User: My target is the thioredoxin domain of bovine endoplasmic reticulum resident protein 44, and my binder is a nanobody.

Target sequence: EIISLDTENIDDILNNADVALVNFYADWCRFSQMLHPIFEEASNVIKEEYPNANQVVFARVDCDQHSDIAQRYRISKYPTLKLFRNGMMMKREYRGQRSVKALADYIRQ

Starting nanobody: QVQLVESGGGLVQAGGSLRLSCAASGRISLIQAMGWFRQAPGKEREFVAVVRWEDGKTDYAHSVKGRFTISRDNAKNTVYLQMNSLKPEDTAVYYCAVYADSNSDWSERYWGQGTQVTVSS

Predicted complex (target, then binder):
């Protein structure tokens, strides 16, 4: 349910999604490891509520394998959660609790 | 808070070997992992190898598996990259990277200055 972004698909995926929540991660960061299962479950909850393809997308970027993407979006800390609306990155990153409920509530707003 | 000092680059003939070193200083208790990236002229910086500091788990770019070995010396806060069977396409500036906690919720990635590796045919 979570789309892995790379240099070939990132623009198309983000531009075609009404809302995308993107997890910029580095597997070598323990906080990214702790977030992975929570992010996955939140995506499953939201998919049941918003089942249309491209309405709400949960995506991820491996910032070691795609350091150019991390640089493009100026990602310097891990994990960073960024919301995109109609392809436009919101200025502020998500800084709420890293829980399924909190992430789902963030999307519902 | 973490400073990186790289060494070991140079000129080597194809088929040869080099060993890179990178020593970390400063707030070293915050280190989660250290690794190596490289950047050839006209290309983006790419991942080469990484080692997790606590348990030594490693990962490698496909292009270097079997030829390069990353290792660490926790007592010296130093990471090494043993590069064997070098090819001209390995020519690049090699950058040391460290992943260190910045607070209770995030880690940051810091870069060294880079060391040039040139492999001649």
């Amino acid at each position: 349910e979570i789309i892995s972004l790379d240099t070939e698909n990132i623009d198309d995926i983000l531009n075609n999604a009404d809302v995308a929540l993107v997890n910029f991660y580095a597997d070598w960061c323990r906080f990214s490891q702790m977030l992975h299962p929570i992010f996955e479950e939140a995506s499953n909850v939201i998919k049941e509520e918003y089942p249309n393809a491209n309405q709400v997308v949960f995506a991820r970027v491996d910032c070691d394998q795609h350091s150019d993407i991390a640089q493009r979006y100026r990602i310097s800390k891990y994990p960073t959660l960024k919301l995109f609306r109609n392809g436009m990155m919101m200025k502020r990153e998500y800084r709420g609790q890293r829980s399924v409920k909190a992430l789902a509530d963030y999307i519902r707003q | 808070q973490v400073q990186l000092v790289e060494s070991g680059g140079g000129l080597v003939q194809a088929g040869g070997s080099l060993r890179l070193s990178c020593a970390a200083s400063g707030r070293i208790s915050l280190i989660q992992a250290m690794g190596w990236f490289r950047q050839a002229p006209g290309k983006e910086r790419e991942f080469v190898a990484v080692v997790r500091w606590e348990d030594g788990k490693t990962d490698y770019a496909h292009s270097v598996k079997g030829r390069f070995t990353i290792s660490r010396d926790n007592a010296k806060n130093t990471v090494y990259l043993q590069m064997n069977s070098l090819k001209p396409e390995d020519t690049a500036v090699y950058y040391c990277a460290v992943y260190a906690d910045s607070n209770s919720d995030w880690s940051e990635r810091y870069w060294g200055q880079g060391t040039q590796v040139t492999v001649s045919s």

Where do they meet?

Expert: The site spans the target's W28 to F31, its stretch from C63 to Q71, and its loops around Y78 and R98. Numbering is sequential along each chain, not by an antibody scheme, and residues are the binder's unless marked as the target's. All structures and binding effects here are computed predictions, not experimental findings.

User: Take the best design so far as the reference for each trial. Does N103I lose or gain affinity?

Expert: It loses predicted affinity, so the starting design remains the reference. N103 in CDR3 only grazes target F31, and isoleucine finds no lasting partner. Elsewhere, F47 leaves target D64 while Y99 and D105 gain contacts, so the cause is unclear.

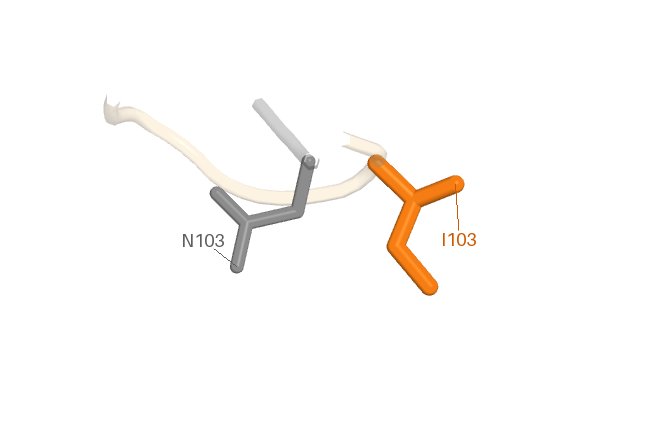
N103I, with the old side chain gray and the new one orange; target residues, blue in close-ups, are too distant to draw here. Each close-up shows one of several predicted models, with close polar atoms joined by dashes; the description keeps to bonds found in a majority of the models.

User: Characterise the binding outcome of Y99L with D105W.

Expert: Predicted binding improves, and both CDR3 replacements enter the reference. Y99 touches target A26 and hydrogen-bonds to target D64, whereas leucine lies against target W28 and C29. W105 keeps the aspartate's backbone hydrogen bond to target R98 and also rests against that arginine. F37 and R45 gain contacts with target S67, and R109 with target S76. Better nonpolar fit may explain the gain, though neither replacement is isolated.

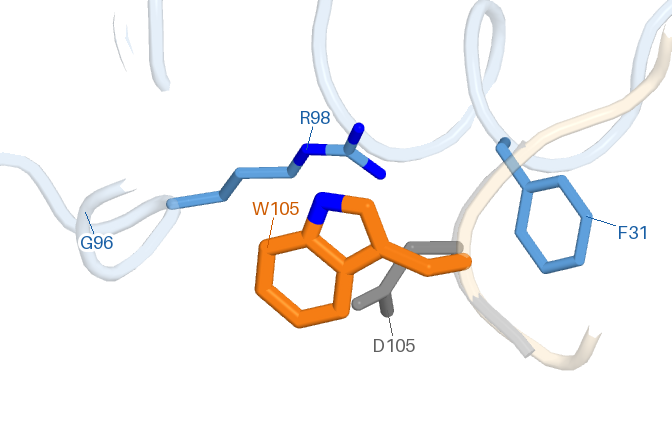
D105W beside target F31, G96 and R98.

User: Does L30R reduce binding to the target?

Expert: No, it is predicted to increase it, and it is carried forward. The CDR1 leucine hardly reaches target R30, and the new arginine puts a positive charge near that same residue. Like charges normally repel, so the contacts do not explain the gain.

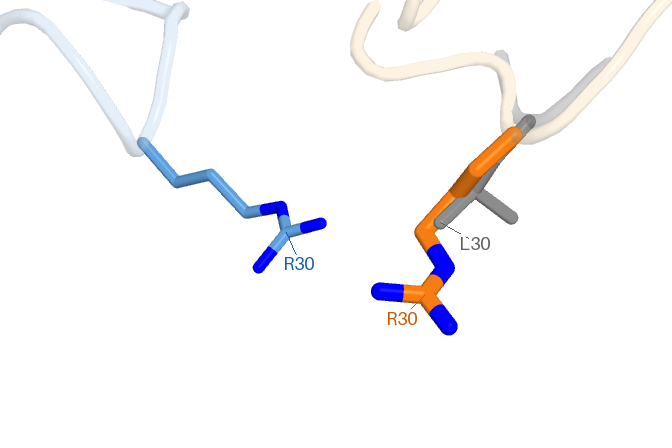
The binder's L30R beside the target's R30.

User: Does R109K gain or lose affinity against the reference?

Expert: Neither, by prediction, so R109 stays. Both residues at this CDR3 position form a salt bridge with target D64, lie against target Y78 and pair backbones with target S76. A long, positive side chain seems sufficient.

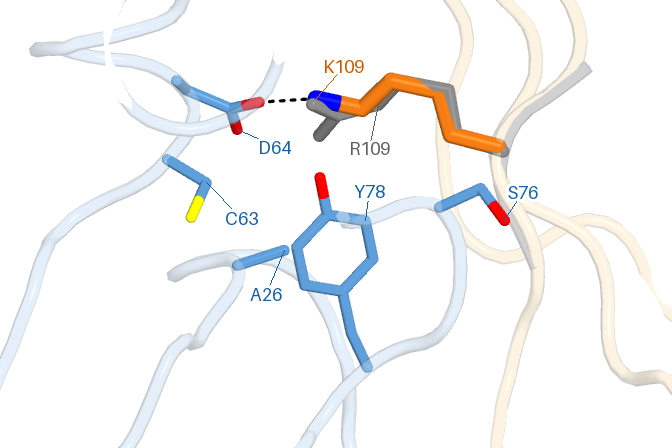
R109K with target D64, S76 and Y78.

User: How would you characterise Q32Y with R52M?

Expert: Modelled binding is greatly impaired, and neither is kept. Q32 in CDR1 touches target R30; tyrosine adds a hydrogen bond to that residue's backbone and a contact with target C29. In CDR2, methionine meets target W28 as arginine does. Framework residues F37 and R45 lose contacts with target S67, which may outweigh the local additions.

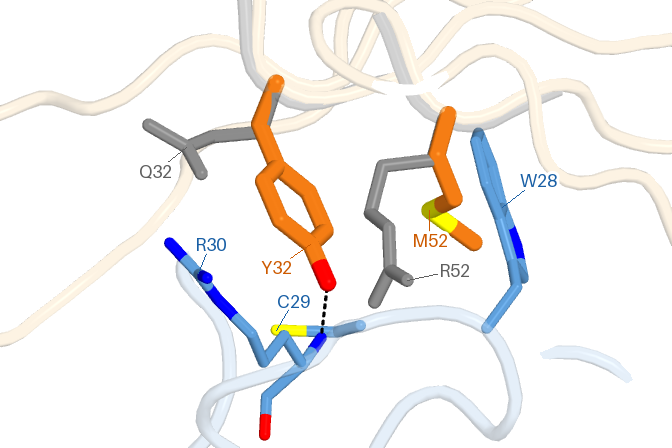
Q32Y and R52M near target W28, C29 and R30, with the old binder laid onto the new pose.

User: Does S107V weaken binding?

Expert: Yes, predicted binding falls sharply, so serine stays. Both residues pair this part of the CDR3 backbone with that of target Y78. Valine also presses against target C29 and F31, while D101 loses target F31 and R45 its hydrogen bond to target S67. The branched side chain may crowd a tight spot.

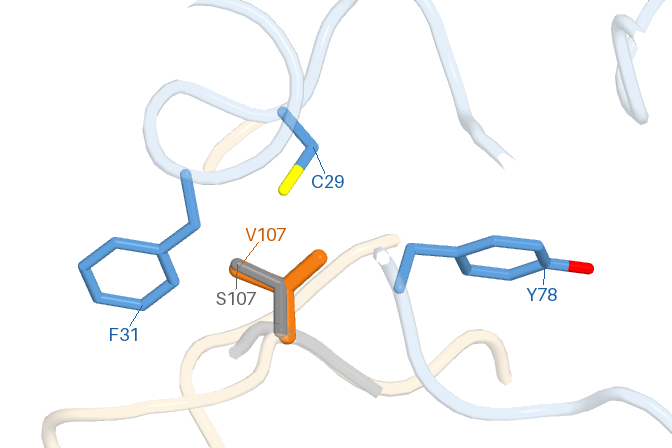
S107V among target C29, F31 and Y78.

User: Is affinity lost or gained with R52N?

Expert: Expected affinity is about the same, and the reference keeps R52. Asparagine touches target W28 just as arginine does, suggesting that this contact needs no positive charge.

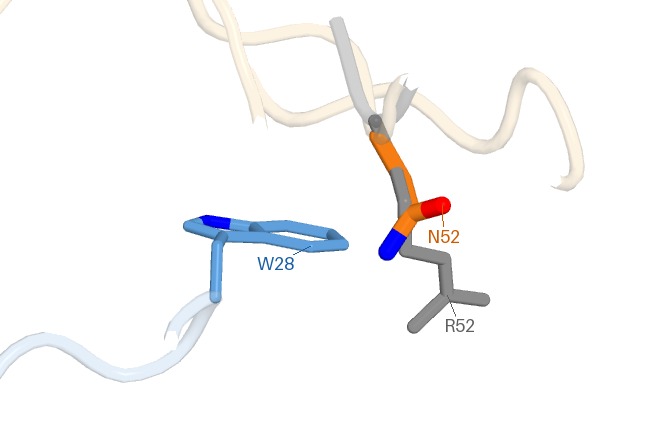
R52N next to target W28.

User: Describe the binding outcome of W106V.

Expert: Computed binding improves, and valine joins the reference. The CDR3 tryptophan leans on target K77, whereas valine reaches both target K77 and Y78. R45 also gains a backbone hydrogen bond to target S67. A compact nonpolar side chain may let the loop settle more snugly.

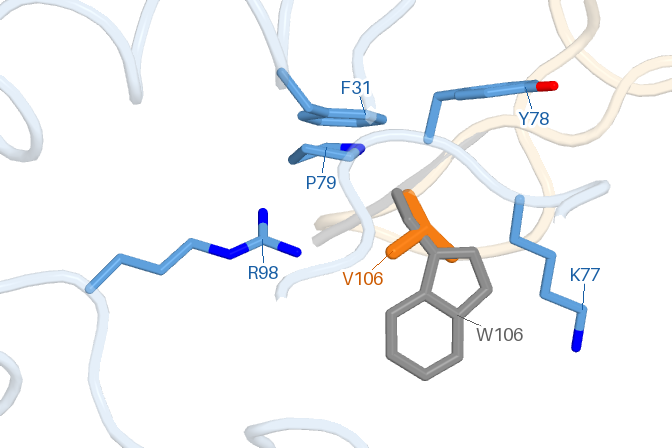
W106V with target K77, Y78 and P79.

User: Do D101L and S107D together reduce binding?

Expert: Yes, greatly in the prediction, so both are dropped. Leucine keeps the contact between CDR3 and target F31 but cannot form D101's salt bridge to target R30, and Q32 loses that arginine too. D107 retains the backbone bond to target Y78 while pushing a charge against target C29 and F31. Either change could be costly.

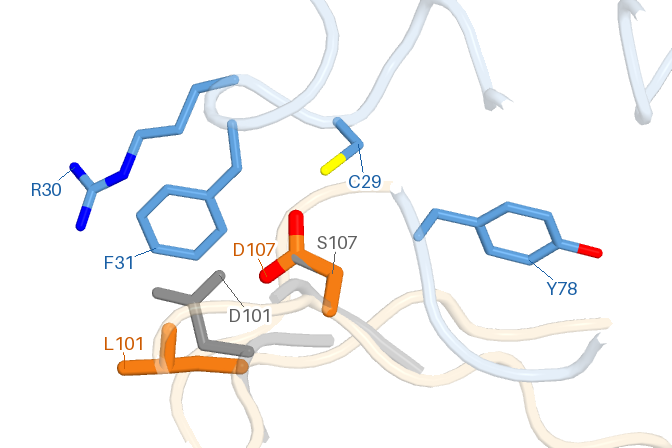
D101L and S107D with target C29, R30, F31 and Y78.

User: Does V50I with R109L gain or lose affinity?

Expert: It loses much predicted affinity, and the reference stands. Isoleucine in CDR2 preserves valine's contact with target W28. L109 keeps only the backbone pairing with target S76, giving up the salt bridge to target D64, the hydrogen bond to target C63 and the contact with target Y78. F37 also leaves target D64. Since lysine is tolerated at 109, the missing charge is a plausible cause, though V50I may contribute.

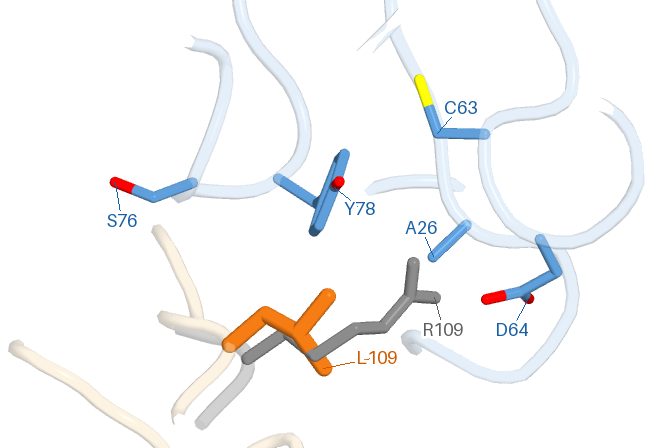
R109L facing target C63, D64, S76 and Y78.

User: Characterise the trial of L99N with D101A.

Expert: Predicted binding is severely impaired, and neither is adopted. L99 touches target C29, while D101 engages target R30 and F31; their replacements hold no stable contact. Q32 and R109 also shed contacts. Removing a nonpolar contact and a charge pair together probably loosens CDR3's grip.

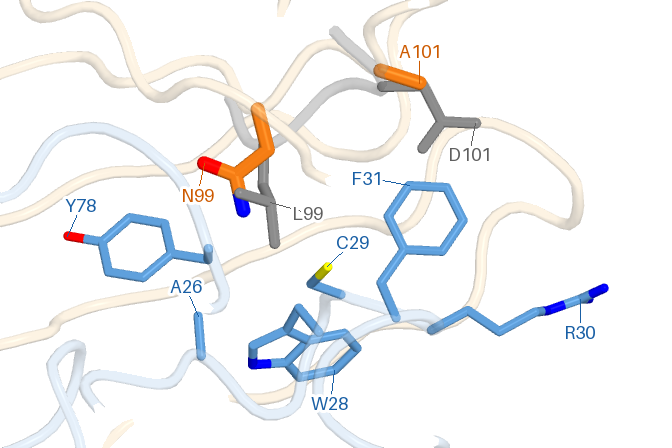
L99N and D101A near target C29, R30 and F31.

User: Does Q32R with S104Y reduce binding?

Expert: Yes, a large reduction is predicted, so the reference is unchanged. Arginine keeps glutamine's contact with target R30 but brings a like charge, and D101's salt bridge there disappears. In CDR3, position 104 goes from brushing target F31 to brushing target R98, while the W105 side chain shifts the opposite way. Repulsion and loop rearrangement may both matter.

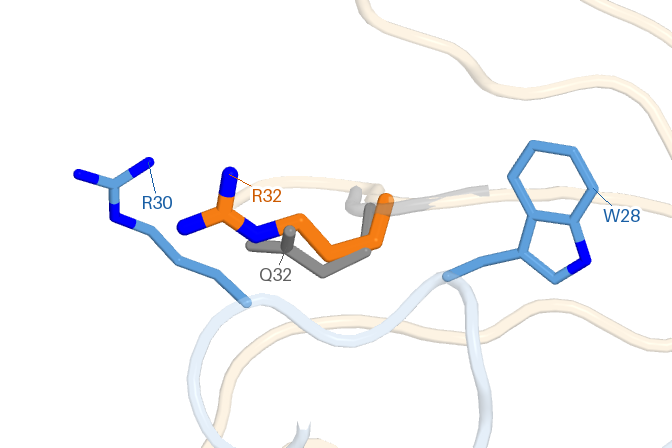
Q32R beside target W28 and R30.

User: Do Q32K and V50D bring a loss or a gain of affinity?

Expert: A large predicted loss, and both are discarded. Lysine trades glutamine's snug contact with target R30 for a nearby like charge, and D101 again loses its salt bridge. D50 stays against target W28 and adds a hydrogen bond to it, but sits near the negative target D64. Each replacement could therefore introduce repulsion.

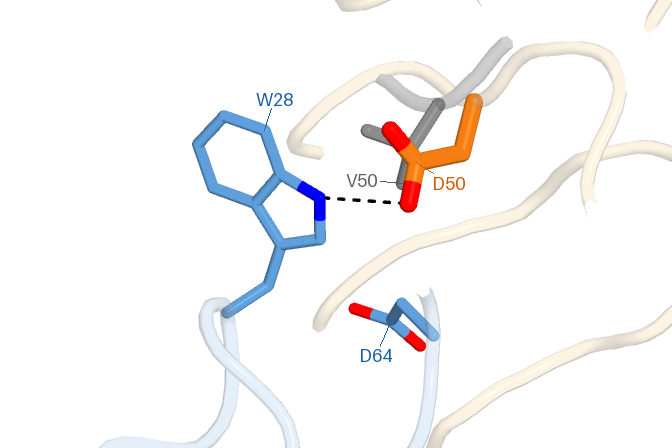
V50D with target W28 and D64.

User: What is the outcome of S107V now that the reference carries V106?

Expert: Modelled binding is again greatly impaired, and S107 remains. Beyond serine's backbone bond, valine adds contacts with target C29, F31 and Y78, but D101 again loses target F31. The smaller neighbour apparently does not relieve the crowding.

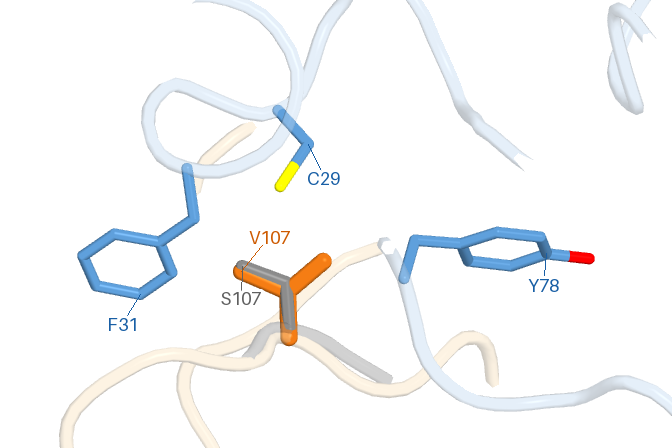
S107V against target C29, F31 and Y78.

User: Does D59E with V106P lower binding?

Expert: Yes, expected binding drops steeply, and neither is retained. D59 in CDR2 scarcely reaches target W28; the longer glutamate lies against it but approaches the negative target D27. Proline keeps valine's contacts with target K77 and Y78, yet W105 loses its backbone hydrogen bond to target R98. Repulsion or a constrained backbone may outweigh new hydrogen bonds from Q32 and S102 to target R30.

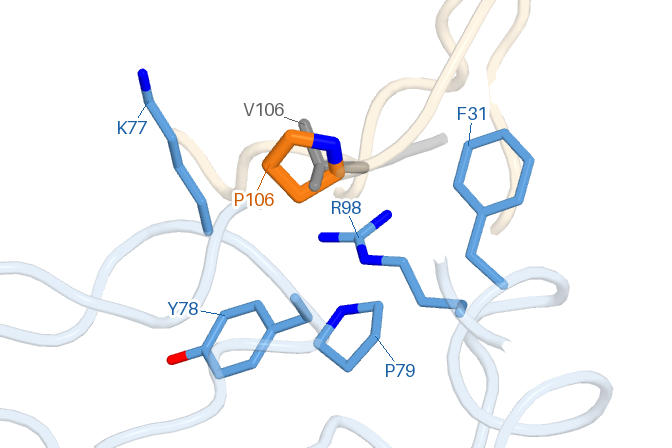
V106P with target K77, Y78 and R98.

User: Does Q32E with D101E lose or gain affinity?

Expert: It gains predicted affinity and becomes the reference. Where Q32 rests on target R30, E32 hydrogen-bonds to its backbone and touches target C29. E101 preserves aspartate's salt bridge to target R30 and contact with target F31, although R45 loses its backbone bond to target S67. Extra negative charge and longer reach near the target arginine may help, but their effects cannot be separated.

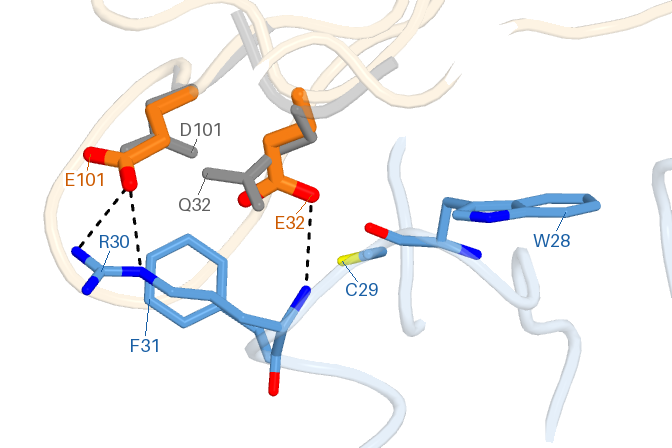
Q32E and D101E around target C29, R30 and F31.

User: Characterise S107V alongside those glutamates.

Expert: Computed binding is far weaker, so serine is kept. Valine retains the backbone bond and again meets target C29, F31 and Y78. E32 gains a salt bridge to target R30 but leaves target C29, and W105 shifts from target R98 to target F31. Added bulk seems to displace its neighbours.

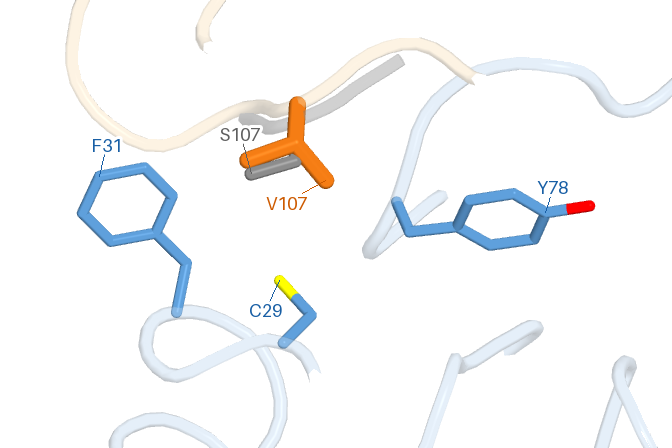
S107V near target C29, F31 and Y78.

User: Does E54D reduce binding?

Expert: No, predicted binding holds, and E54 stays. Neither acid at this CDR2 position makes a lasting target contact, which fits the lack of effect.

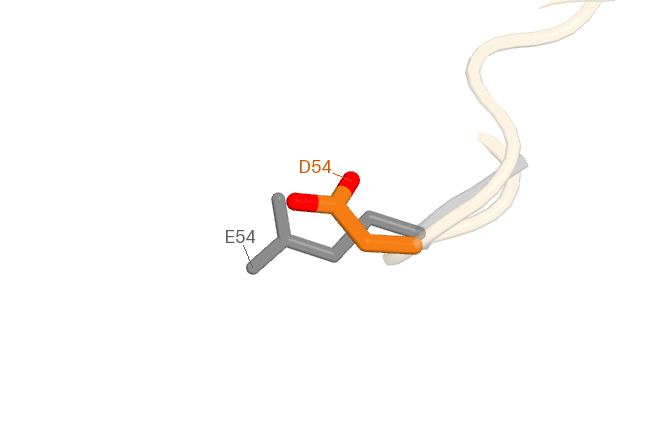
E54D, with no target residue close enough to draw.

User: Which design is best overall, and what does this target want?

Expert: The best carries L30R, Q32E, Y99L, D101E, D105W and W106V. It is predicted to bind far better than the start, with a confidently modelled interface.

Final nanobody: QVQLVESGGGLVQAGGSLRLSCAASGRISRIEAMGWFRQAPGKEREFVAVVRWEDGKTDYAHSVKGRFTISRDNAKNTVYLQMNSLKPEDTAVYYCAVLAESNSWVSERYWGQGTQVTVSS

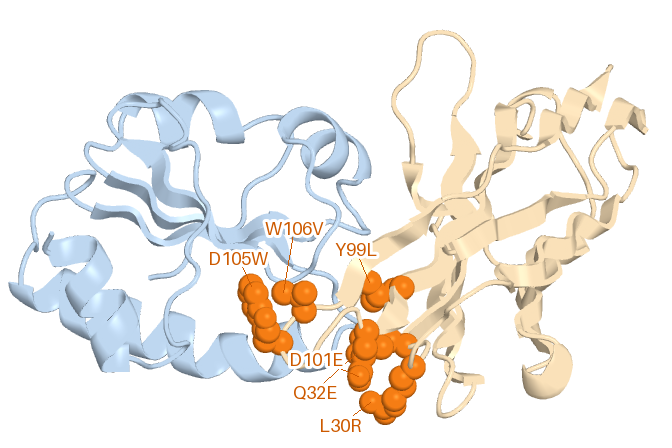
The final complex, with the target pale blue, the binder pale orange and the changed side chains as orange spheres.

The predictions favor an interface carried by CDR3, with an acid at 101 facing target R30 and arginine or lysine at 109 facing target D64. Between them, they favor leucine at 99 against target C29, tryptophan at 105 against target R95 and R98, compact valine at 106, and small serine at 107, where the backbone pairs with target Y78. E32 supports these near target R30, V50 and R52 cover target W28, and framework F37, R45 and F47 meet the patch around target D64 and S67. Arginine at binder position 30 is favored for unclear reasons.

The clearest thing to avoid is valine at 107, probably for its bulk. With less certainty, because the replacements come in pairs, the predictions also disfavor a positive charge at 32, an acid at 50 or 107, proline at 106, and removing the charge at 101 or 109.